Designing a nanobody against MinC

A histidine sits between a valine and a glycine on a surface loop of MinC, the septum site-determining protein, here from Burkholderiaceae. That loop and the strands beside it formed the site for a nanobody of 112 residues. Everything said here about structures and binding came from computation, and none of it was measured.

The target sequence: MAPEQASEPVPVSNQPGGQTLVIDRPLRSGQQIYAKGDLVVLAPVSHGAEIIAEGNIHIYAPLRGRALAGVHGNHDARIFCTCLEPELISIAGIYRTTENPLPADVLGKAVQIRLEEEKLMIEPLRLT

The starting nanobody: EVQLVESGGGLVQAGGSLRLSCVASGITIKNRQMAWYRQPPGNERDWVATIFLERLLYADSVKGRFTVSRDNAKNTLYLQMNSLEPEDTATYYCWDSRRRIWGQGTLVTVSS

A model of the two together, with the target as the first chain:
Amino acid sequence: MAPEQASEPVPVSNQPGGQTLVIDRPLRSGQQIYAKGDLVVLAPVSHGAEIIAEGNIHIYAPLRGRALAGVHGNHDARIFCTCLEPELISIAGIYRTTENPLPADVLGKAVQIRLEEEKLMIEPLRLT
Amino acid sequence: EVQLVESGGGLVQAGGSLRLSCVASGITIKNRQMAWYRQPPGNERDWVATIFLERLLYADSVKGRFTVSRDNAKNTLYLQMNSLEPEDTATYYCWDSRRRIWGQGTLVTVSS
Repeated sequence: MAPEQASEPVPVSNQPGGQTLVIDRPLRSGQQIYAKGDLVVLAPVSHGAEIIAEGNIHIYAPLRGRALAGVHGNHDARIFCTCLEPELISIAGIYRTTENPLPADVLGKAVQIRLEEEKLMIEPLRLT
Repeated sequence: EVQLVESGGGLVQAGGSLRLSCVASGITIKNRQMAWYRQPPGNERDWVATIFLERLLYADSVKGRFTVSRDNAKNTLYLQMNSLEPEDTATYYCWDSRRRIWGQGTLVTVSS
């Protein structure tokens, strides 16, 4: 049963952790986005751009910048990305940069990223 | 044992400045994601600032007024707060997201 709303058609959520933030424009170098809840990005995240969420991050475009999910220490947060080419990925402060090159089976591919223990697991997705 | 100990809070008039310190033990803060949060009286904790590698991230409400930094030799995180406003009144907490550890907090009161 979904909770019910204010006067229609106002799309407001009062849930703890904030609403899902949706960004539908490209993010350029120097731009920073912070979401108190989940973050959905529908356009490229360029080198030097940063996206940060207290919850999960979904990127349906190339990630070339930095993505930081679960920034309160939510080890259950995940990052989903359709084209993973990042400067940095992080969940709950556990991170990986370009100093440790990504293997060919995940670089530029659709992936999910999660923590297992304190290790980032980068797993290909099958989108077709 | 991991500990984070904040200090530097106090009473300050609007327009004033304070510098908060967070001394860490049991972890090394260099390159680590560390953050400041604040809890205004009767409200939930709100994110203030994060330092991660060479990146500094700020809540919109504090951009241009607050600066997060660290001294790796002293294993200490700082929050420089300038142009303080009464709405900045809160208990300020240091946070290590990797271990999910809070400090005890330091109270900042900004009077008109």

Residues are numbered sequentially along each chain, without an antibody numbering scheme. At the start, the binder's Q33 in CDR1 lay against target G93. In CDR2, F52 covered target L68, S90 and Y95, R55 formed a salt bridge with target E50, and L57 touched target I52. In CDR3, S97, R98 and R100 reached the target around A92, E118 and H75, respectively. Each trial made replacements in the working design, meaning the best nanobody so far, and was compared with it.

Trial 1. In the variant with L57F in CDR2 and R100Q in CDR3, the predicted bond with the target was far stronger than in the starting design. Leucine had touched only target I52, whereas the phenylalanine ring also reached Y34, V71 and H72. Glutamine stayed against target H75, as arginine had. The pose shifted, and binder T50 gained a hydrogen bond to target H72. Broader coverage of a largely nonpolar patch was a plausible cause, but the replacements came together and neither could take sole credit. Both were carried forward.

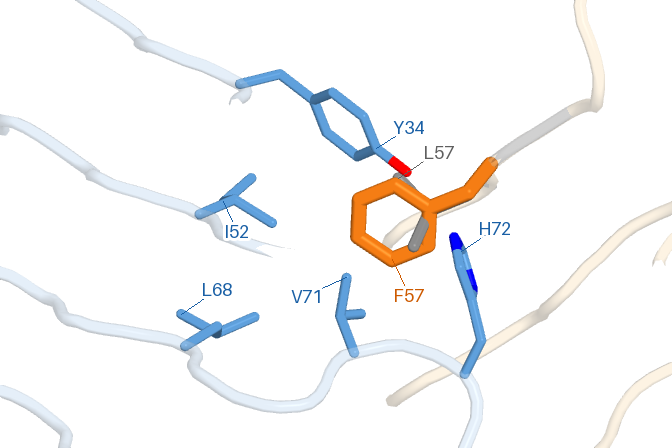
L57F near target Y34, I52, V71 and H72, with the old binder laid onto the new pose, the old side chain gray, the new one orange and target residues blue. Here and below, any dashes link polar atoms that lie close in one sampled model; some don't hold up in repeat predictions, and the text doesn't count them.

Trial 2. For predicted binding, R55Q in CDR2 was very harmful. Arginine had paired with target E50 and lain against L68, although it brought its positive charge close to R66. Glutamine still touched E50 and hydrogen-bonded to target Q32, but the salt bridge and the L68 contact disappeared as the pose moved. Relief from repulsion apparently could not pay for those losses.

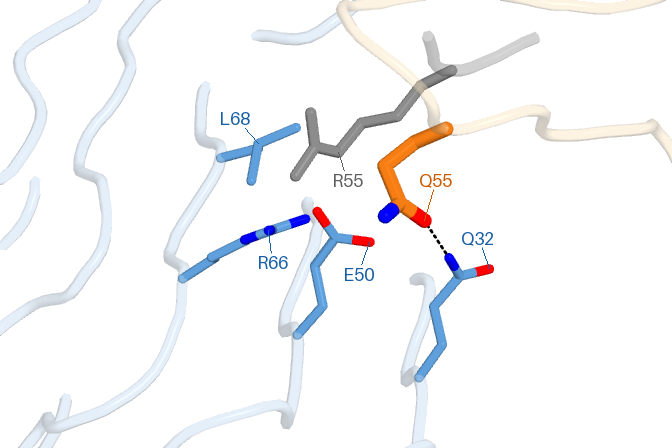
R55Q beside target Q32, E50, R66 and L68.

Trial 3. Grafting T50S onto CDR2 of the working design greatly loosened its modelled grip. Threonine had both leaned on target H72 and hydrogen-bonded to it, while serine hardly reached it, and the pose changed. Serine keeps the hydroxyl, so the missing methyl group may have helped hold that hydroxyl in position.

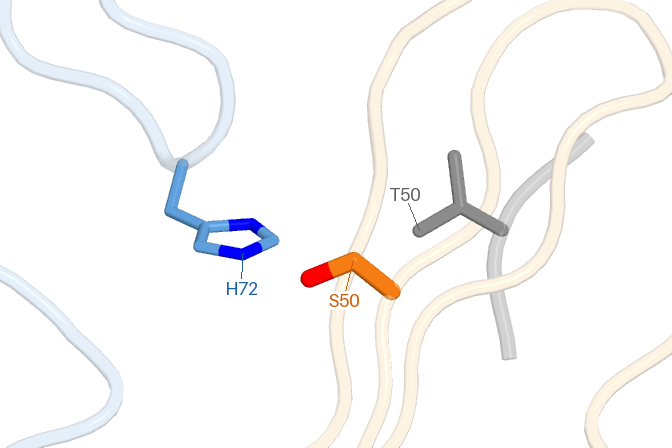
T50S next to target H72.

Trial 4. My reading of the prediction was that R55Y strengthened binding. Tyrosine gave up the salt bridge but kept contact with target E50 and L68, and it hydrogen-bonded to both E50 and R66. A neutral hydroxyl can donate and accept hydrogen bonds, which suits neighbors of opposite charge. The like-charge pairing was gone, and binder E54 gained a salt bridge with target R66. This variant became the working design.

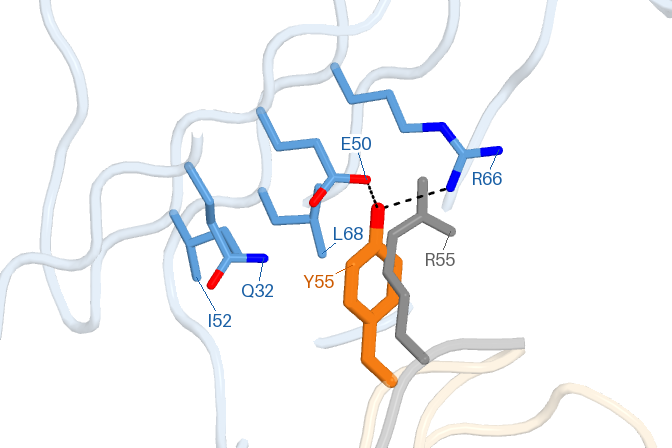
R55Y among target E50, I52, R66 and L68.

Trial 5. With R98Q in CDR3, the binder was predicted to bind about as strongly as the working design. Arginine had formed a salt bridge with target E118 and a hydrogen bond to its backbone. Glutamine substituted a hydrogen bond to the side chain and still lay against I94 and E118, while binder Y55 picked up target I52. The charge seemed dispensable, but with no gain to show, R98 stayed.

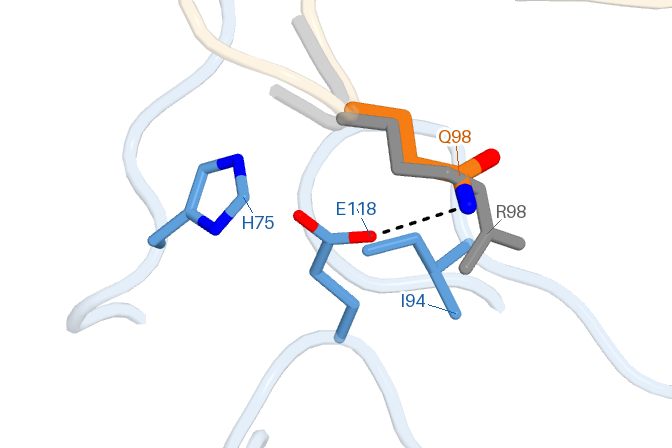
R98Q alongside target I94 and E118.

Trial 6. In the Q33Y variant, the computed bond with the target was much weaker than in the working design. This CDR1 glutamine had rested on target G93 and hydrogen-bonded to its backbone. Tyrosine bonded instead to the backbone of V71 and H72 and touched A92 as well, but the pose shifted. I inferred that the ring was too bulky to fit between these loops without displacing the binder.

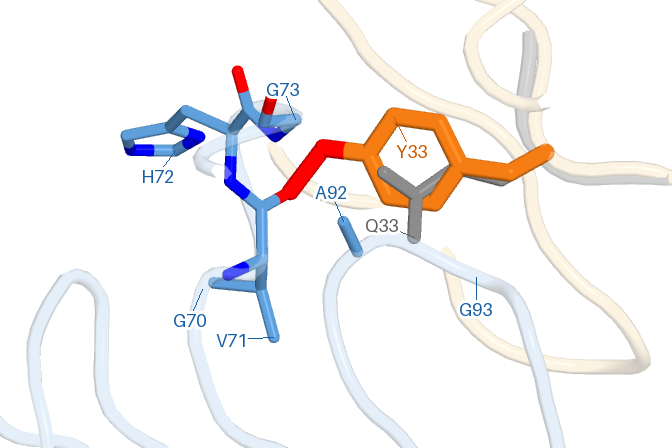
Q33Y near target V71, H72, A92 and G93.

Trial 7. For predicted binding, Y55W was essentially inconsequential. Tryptophan kept a hydrogen bond to target E50 and the contact with L68. In a shifted pose, it lost the hydrogen bond to R66 but lay against that residue and L88. The extra surface may have offset the lost bond. Tyrosine remained in the working design.

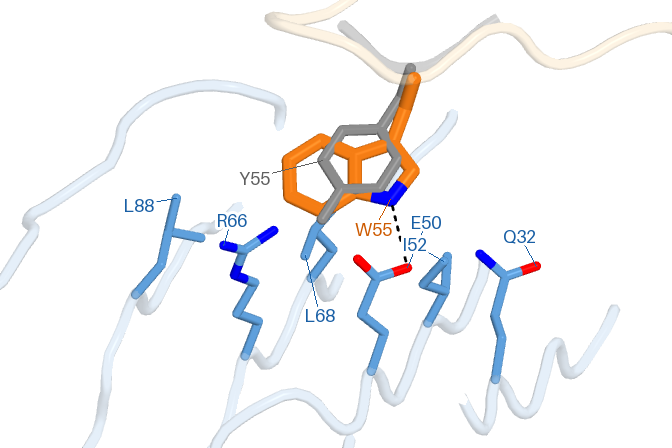
Y55W with target E50, R66, L68 and L88.

Trial 8. Grafting Q33L onto the working design improved its predicted grip. Leucine gave up the hydrogen bond to the backbone of target G93 and nestled against V71, A92 and G93. Elsewhere, binder Y55 reached target I52 and binder S97 gained a hydrogen bond to target H75, while binder W95 lost touch with target H72. A medium-sized aliphatic side chain seemed a good match for these small nonpolar residues. L33 was carried forward.

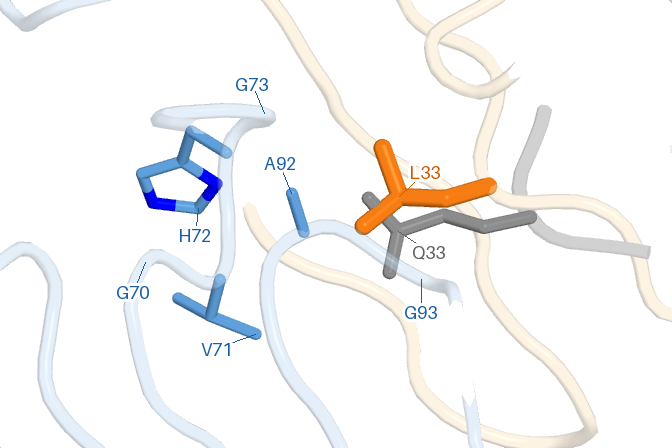
Q33L beside target V71, A92 and G93.

Trial 9. My reading of the model was that L33Y together with Y55H weakened binding severely. No reliable pose emerged, so I could not tell what succeeded leucine's contacts around target A92 or tyrosine's bonds to target E50 and R66. Tyrosine at binder position 33 had already fared badly in trial 6, which made it a suspect, but the histidine's share remained unknown.

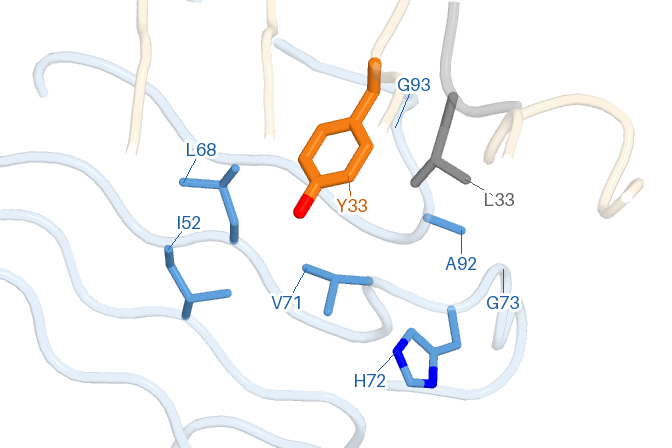
L33Y with target V71, H72, A92 and G93.

Trial 10. With L33F alone, the binder was expected to bind far more weakly than the working design. The ring kept leucine's partners, target V71, A92 and G93, and added H72 and G73. But the pose moved, and target H72 lost both its hydrogen bond from binder T50 and its contact with binder F57. As with tyrosine, a ring here appeared to gain local contacts at the expense of the wider fit.

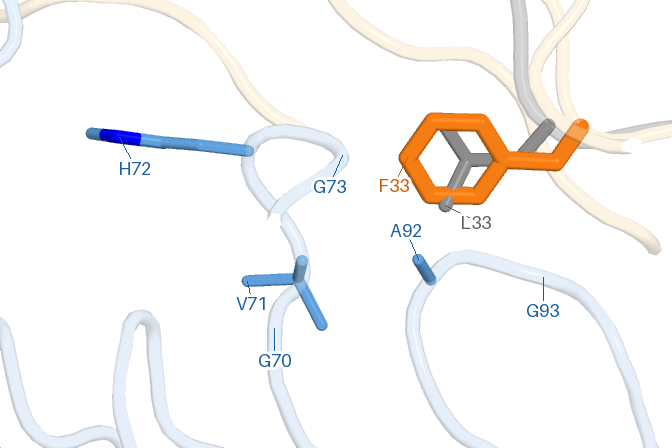
L33F among target V71, H72, G73, A92 and G93.

Trial 11. In the variant combining L33Q with S97V in CDR3, the predicted bond was far weaker. Glutamine hydrogen-bonded to the backbone of target V71 and G93. Valine, lacking a hydroxyl, only grazed the loops where serine had bonded to target H75 and the backbone of A92. The pose shifted, and the bond from binder T50 to target H72 was among the losses. Glutamine was already known to trail leucine, and the loss of serine's bonds probably added to the damage.

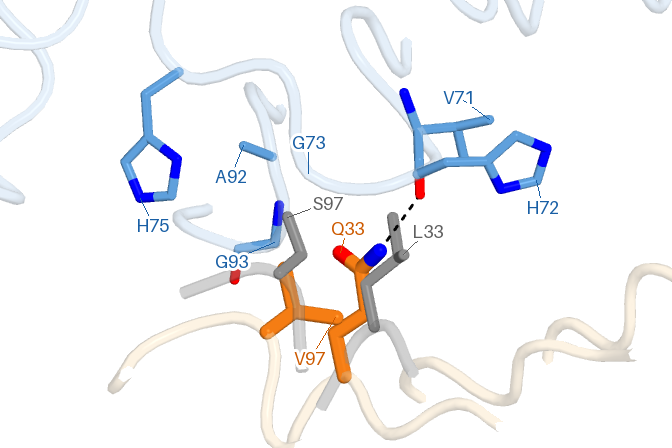
L33Q and S97V near target V71, H75, A92 and G93.

Trial 12. For modelled binding, Q100H was harmful. Glutamine and histidine both lay against target H75, so the contacts did not explain the decline. The working design kept Q100.

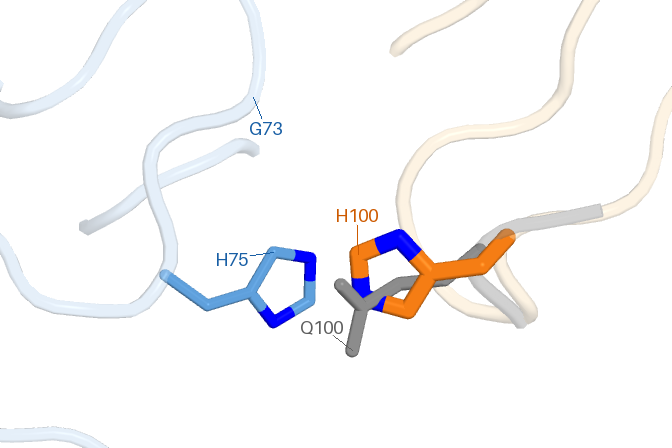
Q100H next to target G73 and H75.

Trial 13. Grafting F57I onto the working design loosened its computed grip. Isoleucine held on to target Y34 and V71 but no longer reached I52 or H72. Binder T50 also lost its hydrogen bond to target H72, and a new contact between binder W102 and target E8 did not make up the difference. This suggested that the patch needed the breadth of a ring as well as a nonpolar surface.

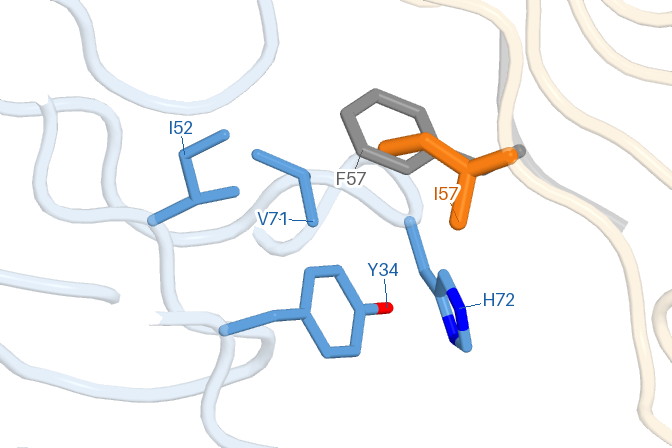
F57I beside target Y34, I52, V71 and H72.

Trial 14. My reading of the prediction was that Y55F weakened binding. Phenylalanine preserved the contacts with target E50, I52 and L68, but without the hydroxyl it could not hydrogen-bond to E50 or R66. This clean comparison pointed to a real contribution from the polar group, consistent with tryptophan holding its own while still bonding to E50.

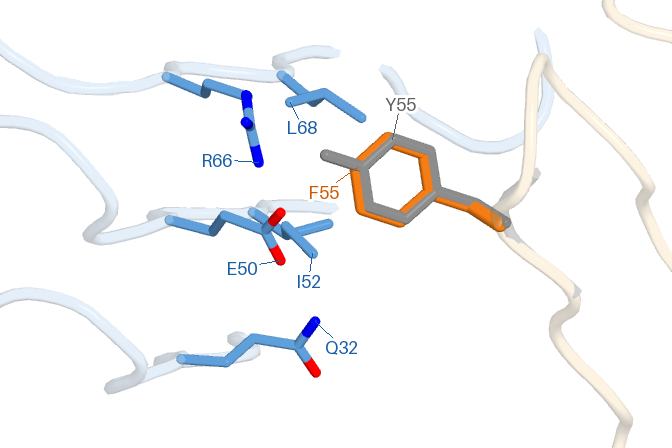
Y55F against target E50, I52, R66 and L68.

Trial 15. With L33F and Q100R together, the binder was predicted to bind much more weakly than the working design. Arginine added a hydrogen bond to target H75, and phenylalanine again spread onto target H72 and G73. Binder T50 switched from target H72 to the backbone of V71, and binder F57 lost H72. The resemblance to trial 10 suggested that L33F sufficed for the drop and that arginine did not rescue it.

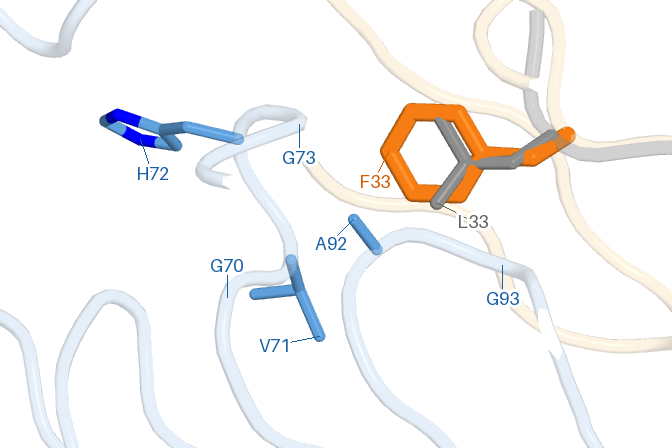
L33F near target V71, H72, G73, A92 and G93.

Trial 16. In the F52K variant, the modelled bond with the target was far weaker. This CDR2 phenylalanine had covered target L68, S90, G93 and Y95, and with lysine the model found no dependable pose. A flexible, charged side chain was presumably a poor substitute for a ring on this uncharged surface.

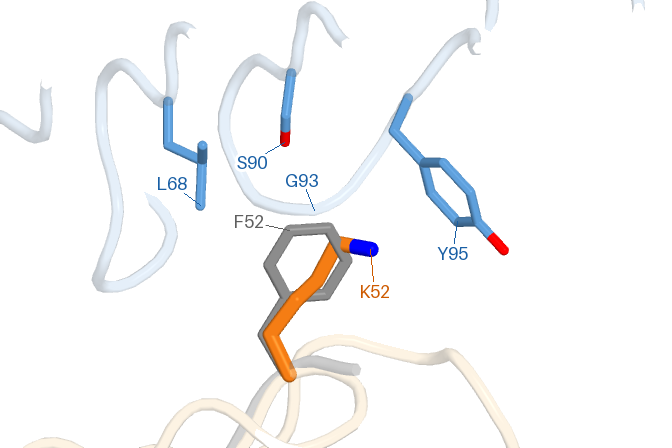
F52K, laid onto the earlier design's pose, with target L68, S90, G93 and Y95.

Trial 17. For predicted binding, L53V in CDR2 combined with Q100S was very harmful. Leucine had touched target Y95 and glutamine target H75, but the variant could not be placed with confidence. Both replacements shortened a contacting side chain, so lost reach was a possible cause, though I could not divide the blame.

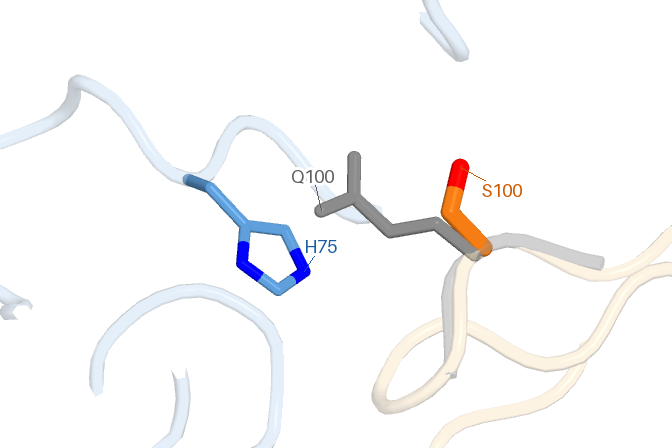
Q100S, laid onto the earlier design's pose, next to target H75.

Trial 18. Grafting F52H onto the working design sharply loosened its expected grip. Histidine hydrogen-bonded to target S90 and still touched G93 and Y95, but it lost L68. The pose shifted, and binder F57 came away from target V71. Taken with the lysine result, this suggested that nonpolar coverage mattered more here than an added hydrogen bond.

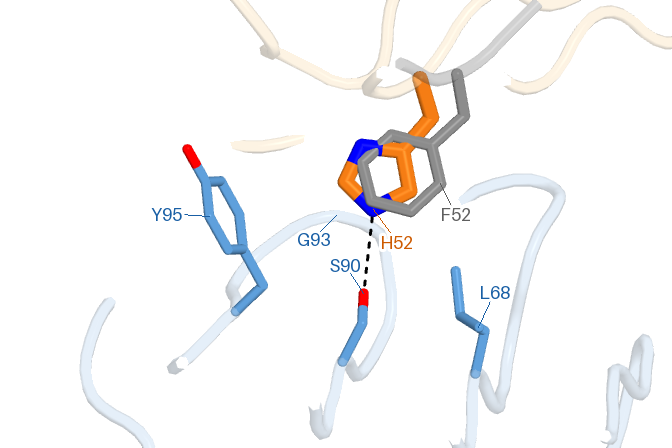
F52H among target L68, S90, G93 and Y95.

Trial 19. My reading of the model was that L33E with S97D greatly weakened binding. No trustworthy pose was found. The replacements put negative charges where leucine had met target V71, A92 and G93 and serine had bonded to H75 and the A92 backbone. Burying carboxylates near nonpolar side chains and backbone carbonyls would be costly, although their separate effects were not resolved.

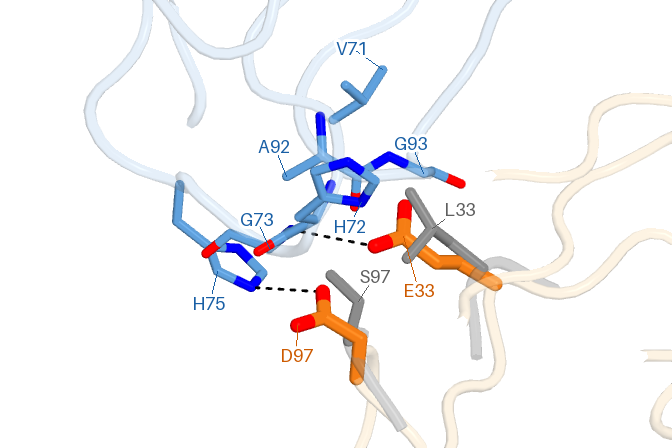
L33E and S97D with target V71, H75, A92 and G93.

The best design overall was the one from trial 8, carrying Q33L, R55Y, L57F and R100Q. It was predicted to bind far better than the starting nanobody, with a confidently modelled interface. That interface also included framework contacts, from binder Y37 to target P11, W47 to target H72, and D60 to target K36 through a salt bridge.

Its sequence: EVQLVESGGGLVQAGGSLRLSCVASGITIKNRLMAWYRQPPGNERDWVATIFLEYLFYADSVKGRFTVSRDNAKNTLYLQMNSLEPEDTATYYCWDSRRQIWGQGTLVTVSS

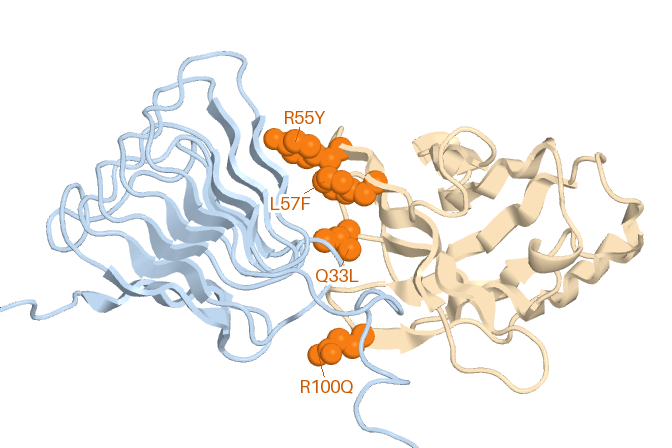
The whole final complex, with the target pale blue, the binder pale orange and the side chains that differ from the start as orange spheres.

So what did this target want? The predictions favored an interface carried largely by CDR2. They favored phenylalanine at binder position 52, over target L68 and Y95, and again at 57, spanning target Y34, I52, V71 and H72. At binder 50 they favored threonine, hydrogen-bonded to target H72, a bond that vanished in several weaker variants. At binder 55 they favored a large aromatic side chain able to hydrogen-bond to target E50, either tyrosine or tryptophan.

In CDR1, the predictions favored leucine at 33, against target V71, A92 and G93. In CDR3, position 98 accepted arginine or glutamine, and 100 did better with glutamine than histidine. Binder S97 and L53 looked worth keeping, although they were changed only alongside other residues. The things to avoid, by these predictions, were aromatic rings at binder 33, polar or charged side chains at 52, smaller ones at 50 and 57, and anything at 55 that gave up either the nonpolar contact with target L68 or the polar bond to E50.